Substitutions in a minibinder against PhnG

The target is the bacterial phosphonate C-P lyase system protein PhnG: MNGSSNLPADLCSIIMRMDKGSGESLLGLIGGEELAMVKEPETGLLMMTARDSFDTDFYLGEVLVSTAEVQYRGKSGYAMLMGDEPERALMAASVEAILQTDNDDLKEQLRRFMAEEGEKIKAAQEKEDALVAKTIVSFESMDRK

The starting design is a three-helix minibinder: SEILREILEALREQLDNGDPTDFMEATFERARELFEQGGDPDDVMELVVMTLSMIEGQKRRNQ

Structure prediction before any mutation:
Amino acid sequence: MNGSSNLPADLCSIIMRMDKGSGESLLGLIGGEELAMVKEPETGLLMMTARDSFDTDFYLGEVLVSTAEVQYRGKSGYAMLMGDEPERALMAASVEAILQTDNDDLKEQLRRFMAEEGEKIKAAQEKEDALVAKTIVSFESMDRK
Amino acid sequence: SEILREILEALREQLDNGDPTDFMEATFERARELFEQGGDPDDVMELVVMTLSMIEGQKRRNQ
């Protein structure tokens, strides 16, 4: 795992898809750290429009999102996740904050934890992807005019 | 899905080294392409939400 300035999308996806027991394990792994909530994690509706930056018909409407923001050793972590998942948003924000620090031991433990969870999710996804293989073969329709 | 992850990681460097608006536009273009390919609408929405999460996170780090 590199030391990028944002939570890698892979880790965010893993946190969204891991089972509840894995979430409890993640919380146990970081539970000894002085993580401080900036505010209570919350769930709300986000209006999504593409009218400002794009001349397209792409419209998503309203989507339910959960958000969290934490402080850890002077670093701010933030996450916005789809769905009513405030606890997972808190986990993601916490991981993002930790990854910005020089706590190399904890960062390595998190990296190993996420790699193991990612492999479990990947195996489950491979079975599901057999059902959606046709989506990939329609790539030529992506050209716009 | 793994496709979503790959898209976001490929575009993440644009956010780290560039204008958040350019990153957002590139990501939304990929979301539109996935939707037109018959992609799962929930995956497309998730890509957009993750994009916004990364932009909001960067704003907070820059404060």

The site combines target strands, which present M48, L60, V63, V65, E69, Y78 and M80 to M82, with target helices bearing A9, S13, R17, E96 and Q100. The binder's third helix makes most of the starting contacts, and its first two helices reach target A9, D10, F54 and F58. Every structure and outcome here is a computational prediction, and none comes from an assay. Substitutions are always in the binder, and each mutant is compared with the reference, meaning the best design up to that point.

1. What does L8M do, given that binder L8 in the first helix rests against target A9? The mutant ranks about level with the starting design, which remains the reference. The pose shifts, but M8 still meets A9, so either nonpolar side chain seems adequate here.

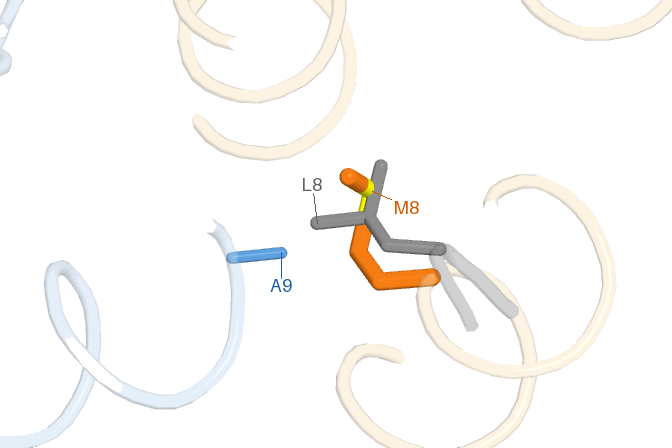
L8M beside target A9, with the old side chain gray, the new one orange and target residues blue, as in all the close-ups. Dashes in these pictures mark polar contacts in a single prediction; a bond that most other predictions lack is treated as absent in the text.

2. How do R30S, V49M and M50W fare together? Binder R30 has no stable contact with the target, V49 sits among target V63, V65 and M80 to M82, and M50 touches target S13. Predicted affinity is essentially unchanged, and the reference stands. In a shifted pose, M49 meets target L46, M80 and M82, W50 meets C12 and L81, and S30 makes no lasting contact. Binder R5 loses its salt bridge to target D10, and A31 and F35 leave target F58, so gains and losses may cancel.

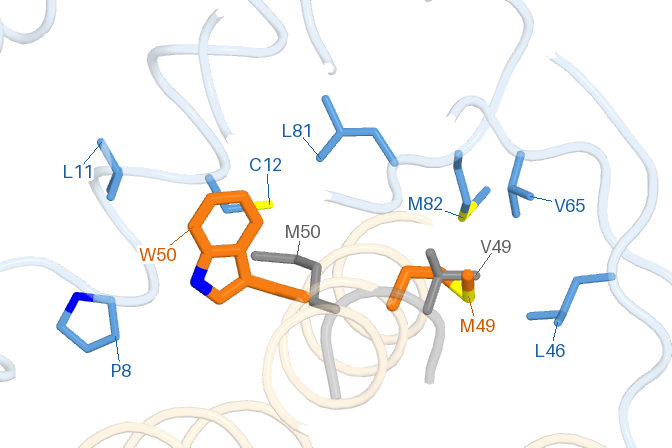
V49M and M50W with target P8, L11, C12, L46, V65, L81 and M82.

3. Binder G57, in the third helix, only grazes target Y78 and E96, so what follows from G57I? Predicted affinity rises sharply, and this mutant becomes the reference. I57 lies against both residues, probably filling space that glycine leaves empty and replacing a poor helix former. The pose shifts too: binder I7 gains target M48 and L60, and M54 gains target A9, while the R5 salt bridge and the A31 and F35 contacts with target F58 disappear.

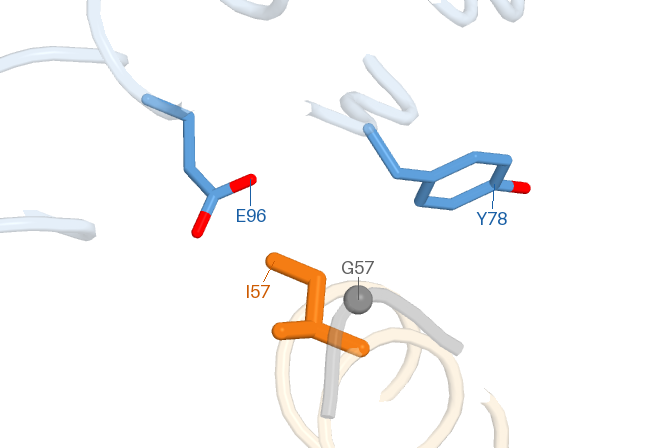
G57I with target Y78 and E96.

4. What is expected of A10L, E56N and R60M? Binder A10 lies at the edge of target A50 and L60, E56 and R60 both lean on target Y78, and R60 forms a salt bridge with target E69. The mutant ranks far worse, and its position on the target cannot be modelled reliably. Methionine cannot keep the charge pair, which is one plausible cause, but the three substitutions cannot be separated.

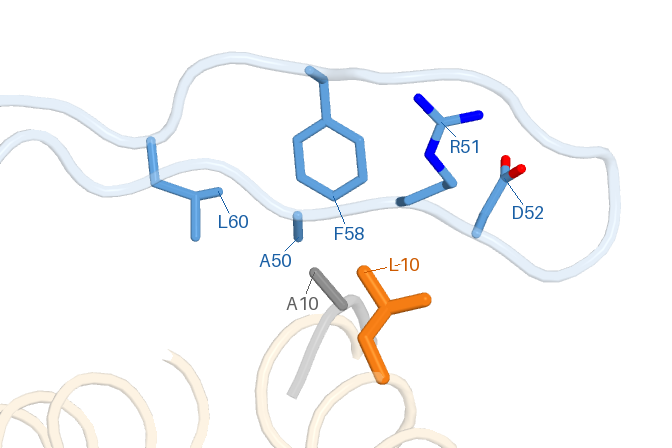
A10L with target A50, R51, D52, F58 and L60.

5. Do M50G, S53M and R61Y help or hurt? Binder M50 touches target A9 and S13, S53 hydrogen-bonds to the backbone of target M80, and R61 pairs with target E96 while touching Q100. The set is expected to hurt badly, and no dependable pose emerges. It removes a nonpolar side chain, a hydroxyl and a positive charge at once, and any of these losses could matter.

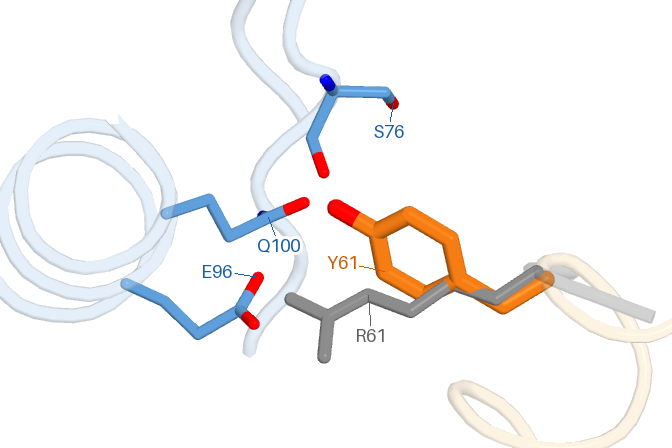
R61Y, overlaid on the reference pose, with target S76, E96 and Q100.

6. What happens with M50I and L52I, where binder M50 spans target A9 and S13, and L52 just brushes target L46 and M80? Predicted affinity falls steeply. I50 keeps A9 but loses S13, while I52 settles against M80. These small contact changes hardly explain so large a drop. Two more β-branched residues may strain the helix, although isoleucine suits position 57.

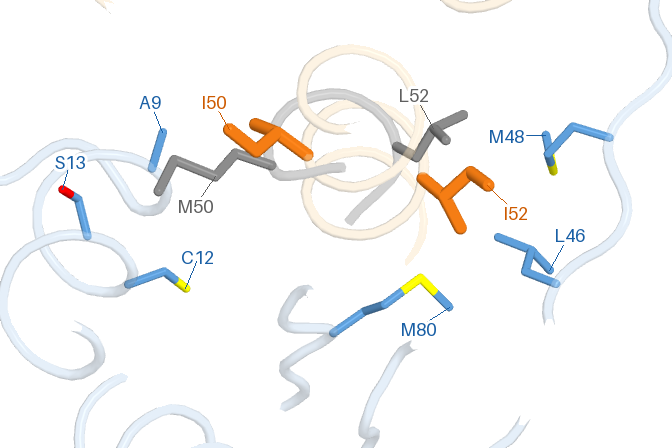
M50I and L52I with target A9, C12, S13, L46, M48 and M80.

7. Where does a mutant with A10Y, F23H and E56R rank? Binder A10 is marginally in contact with target A50 and L60, F23 in the second helix rests on target S4 and N6, and E56 meets target Y78. It ranks worse, despite several new contacts. Y10 reaches target T49, A50 and L60, H23 hydrogen-bonds to N6, R56 hydrogen-bonds to Y78, and binder R60 adds a hydrogen bond to target S76. Binder I7 loses target L60, perhaps displaced by the tyrosine. A larger web of contacts need not make a better design.

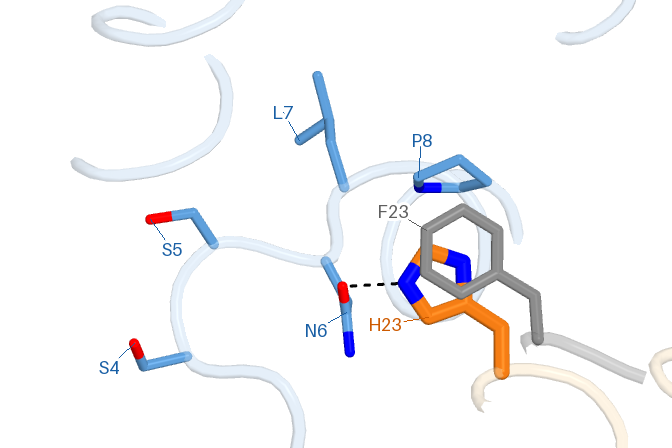
F23H with target S4, S5, N6, L7 and P8.

8. What comes of F23L, V49Y and R61F? Binder F23 touches target S4 and N6, V49 nestles among target V63, V65 and M80 to M82, and R61 makes the salt bridge to target E96. A large fall in affinity is predicted, with the placement of the binder left uncertain. A rigid tyrosine may crowd a spot that accepts valine or flexible methionine, and phenylalanine cannot pair with E96. Neither explanation is tested alone.

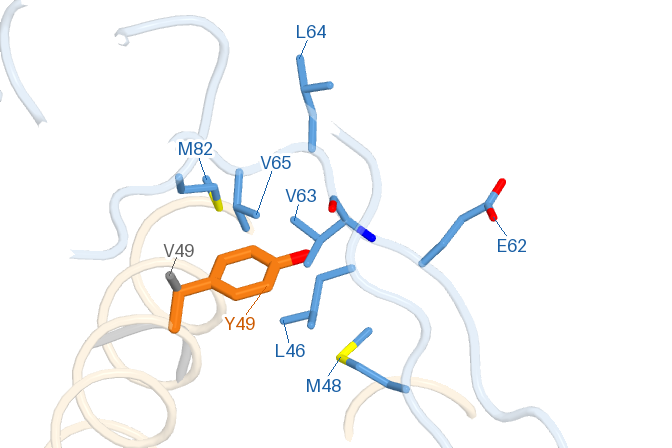
V49Y, overlaid on the reference pose, with target L46, M48, E62, V63, L64, V65 and M82.

9. What is the effect of F23Y, S53W and M54W? Binder F23 meets target S4 and N6, S53 bonds to the target M80 backbone, and M54 touches target A9. The ranking hardly moves, so the reference is kept. W53 reaches target L11, C12, Y78 to L81 and A92, and hydrogen-bonds to the Y78 backbone. W54 meets target L7, while Y23 only skims S5 and L7. Position 53 can evidently hold a large residue, possibly because tryptophan, like serine, can donate a hydrogen bond to the strand.

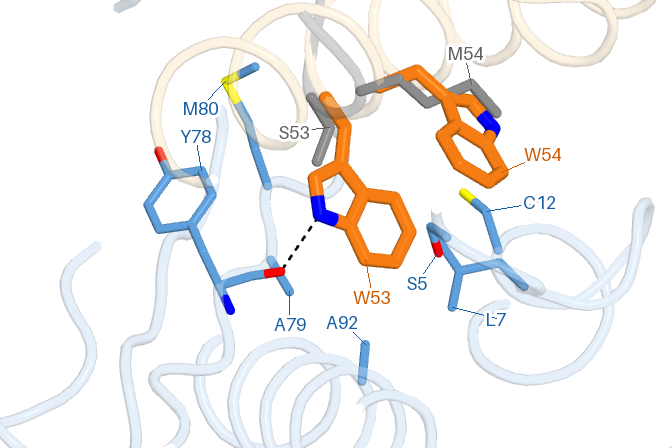
S53W and M54W with target S5, L7, C12, Y78, A79, M80 and A92.

10. Binder D42, early in the third helix, makes only glancing contact with target M82, so how does D42I compare? It is expected to hurt. I42 gets no better hold on M82, and the pose shifts. Binder V48 gains target M48, but I7 loses target M48 and L60, and M45 loses target M82. Aspartate often stabilizes the start of a helix, and isoleucine may give that up without burying much surface.

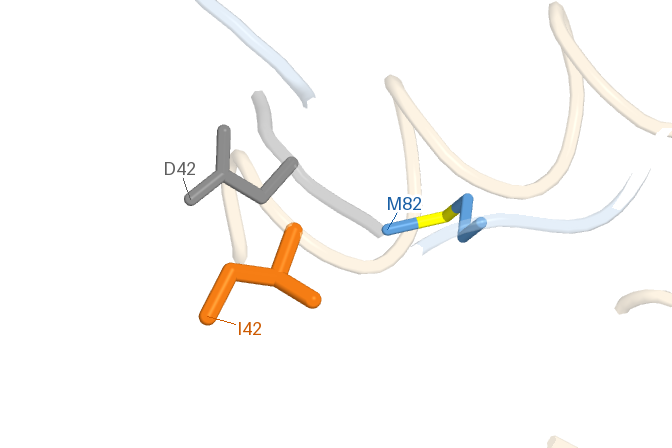
D42I with target M82, the earlier binder overlaid on the new pose.

11. How does the design respond to A10S and R60Q? Binder A10 lies just within reach of target A50 and L60, and R60 pairs with target E69 beside Y78. The mutant ranks much worse and has no trustworthy pose. Glutamine is polar but uncharged, so the missing salt bridge is again a suspect. However, position 10 changes here as it does in mutant 4, and may contribute.

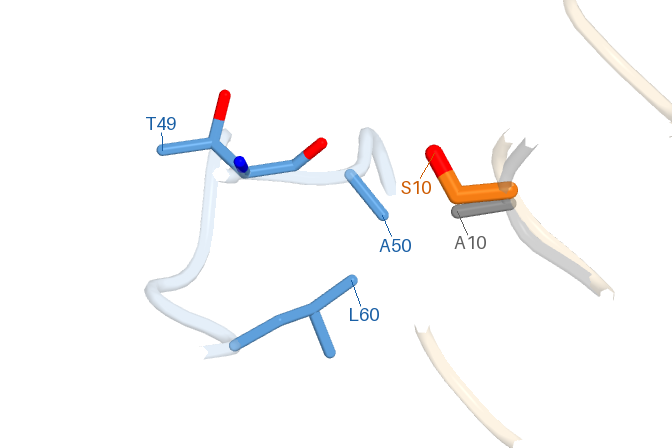
A10S, overlaid on the reference pose, with target T49, A50 and L60.

12. What do T27M, E46W and R60D bring? Binder T27 grazes target A9, E46 pairs with target R17 and touches M82, and R60 pairs with target E69. Predicted affinity drops greatly, and the model cannot place the binder with confidence. Both charge pairs are removed, and D60 would bring a negative charge near E69, so poor charge matching is a likely factor.

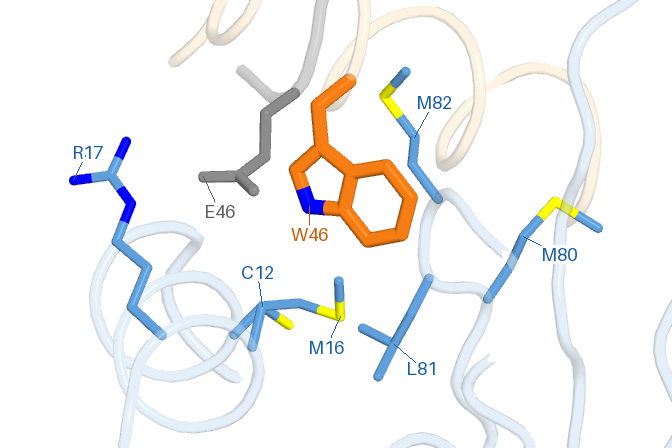
E46W with target C12, M16, R17, M80, L81 and M82.

13. What is the result of E6P, I7Y and S53M? Binder E6 has slight contact with target L60, I7 lies across target M48 and L60, and S53 bonds to the target M80 backbone. This mutant ranks far below the reference, without a reliable pose. Proline may disrupt the first helix, tyrosine may fit poorly at 7, and methionine cannot replace the serine hydrogen bond.

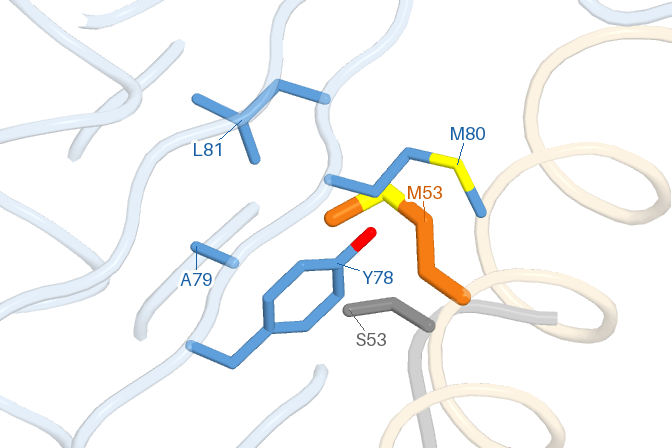
S53M, overlaid on the reference pose, with target Y78, A79, M80 and L81.

14. How do E2F and F23D affect the design? Binder E2, in the opening loop, has no persistent target contact, and F23 lies on target S4 and N6. The pair is expected to help, and the mutant becomes the reference. F2 makes no steady contact either, D23 only brushes S4 and N6, and binder E46 loses its contact with target M82. The contacts do not explain the gain, and neither substitution can take sole credit.

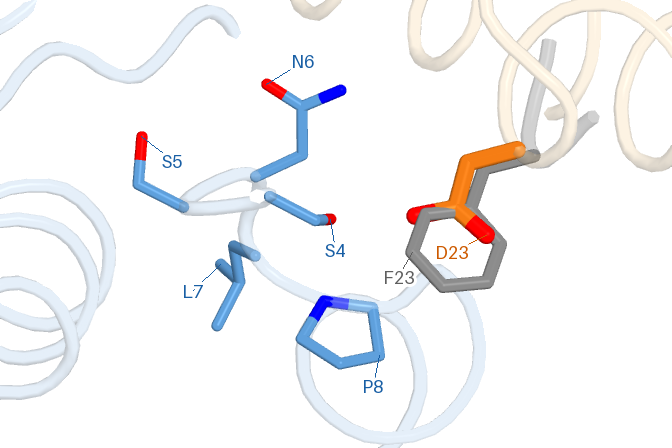
F23D with target S4, S5, N6, L7 and P8.

15. What changes with E6K and M54N, given that binder E6 skims target F58 and L60, and M54 touches target A9? Predicted affinity stays about the same, and neither substitution is adopted from this mutant. K6 lies against L60, while N54 meets target N6 and hydrogen-bonds to the L7 backbone. Binder T21 and D23 also engage N6. The new polar contacts may merely offset the lost nonpolar one.

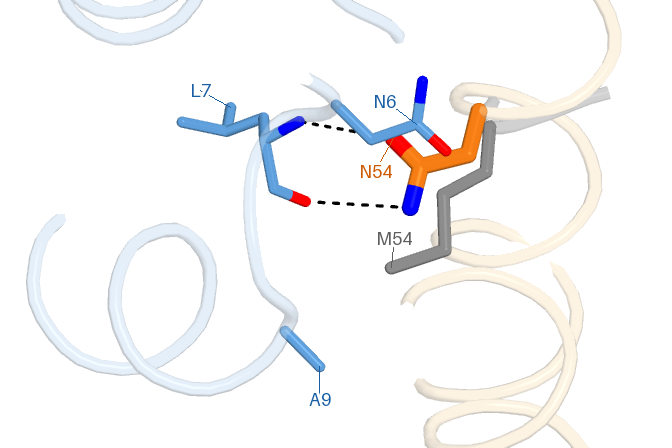
M54N with target N6, L7 and A9.

16. What if I3N accompanies E6K and M54N? Binder I3, in the opening loop, is on the fringe of target L60, E6 skims target F58 and L60, and M54 touches target A9. The mutant ranks better and becomes the reference. K6 and N54 make the same contacts as in mutant 15. Binder D23 now hydrogen-bonds to target N6 and the A9 backbone and touches P8, while R30 loses a salt bridge to target D10. The comparison with mutant 15 points to I3N, at least alongside the other two substitutions. Since N3 still only grazes L60, its effect is probably indirect.

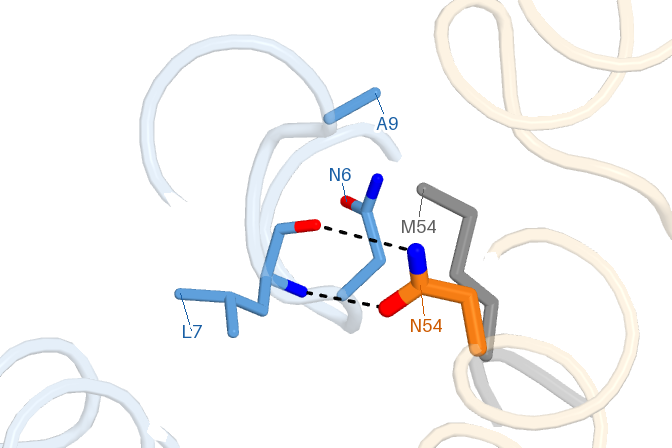
M54N with target N6, L7 and A9.

The best design overall is mutant 16, which carries E2F, I3N, E6K, F23D, M54N and G57I. It ranks far better than the start, and its interface is predicted with confidence.

Its sequence is: SFNLRKILEALREQLDNGDPTDDMEATFERARELFEQGGDPDDVMELVVMTLSNIEIQKRRNQ

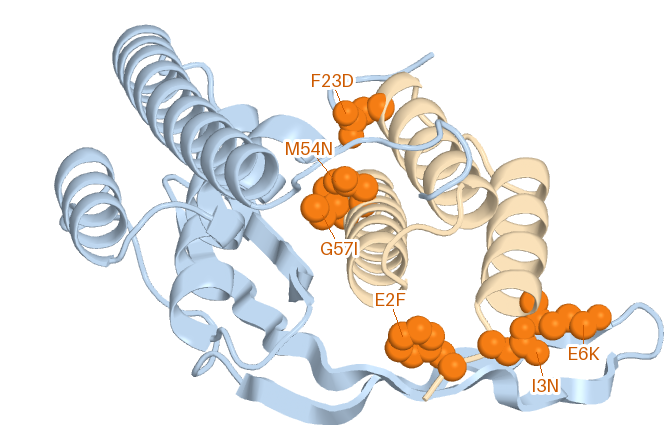
The final complex, with the target pale blue, the binder pale orange and side chains that differ from the start as orange spheres.

The predictions favor a binder whose third helix lays nonpolar side chains along the target. The clearest case is isoleucine at binder 57, against target Y78 and E96. Binder M45 and V49 cover the patch around target V63, V65 and M80 to M82, M50 covers A9, C12 and S13, and I7 adds a hold on M48 and L60.

Around this core, the favored designs keep binder E46 with target R17, R60 with target E69 and R61 with target E96, plus a hydrogen-bond donor at binder 53 facing the target strand. Mutants that remove these features rank far worse, though always with other substitutions present. The target's N-terminal stretch accepts polar partners at binder 23 and 54, whose hydrogen bonds feature in the best design without a separately established benefit.

The predictions argue against isoleucine at binder 42 and paired isoleucines at 50 and 52. More tentatively, they disfavor tyrosine at 49, methionine at 53, proline at 6, replacing A10, and adding bulk simply to gain contacts.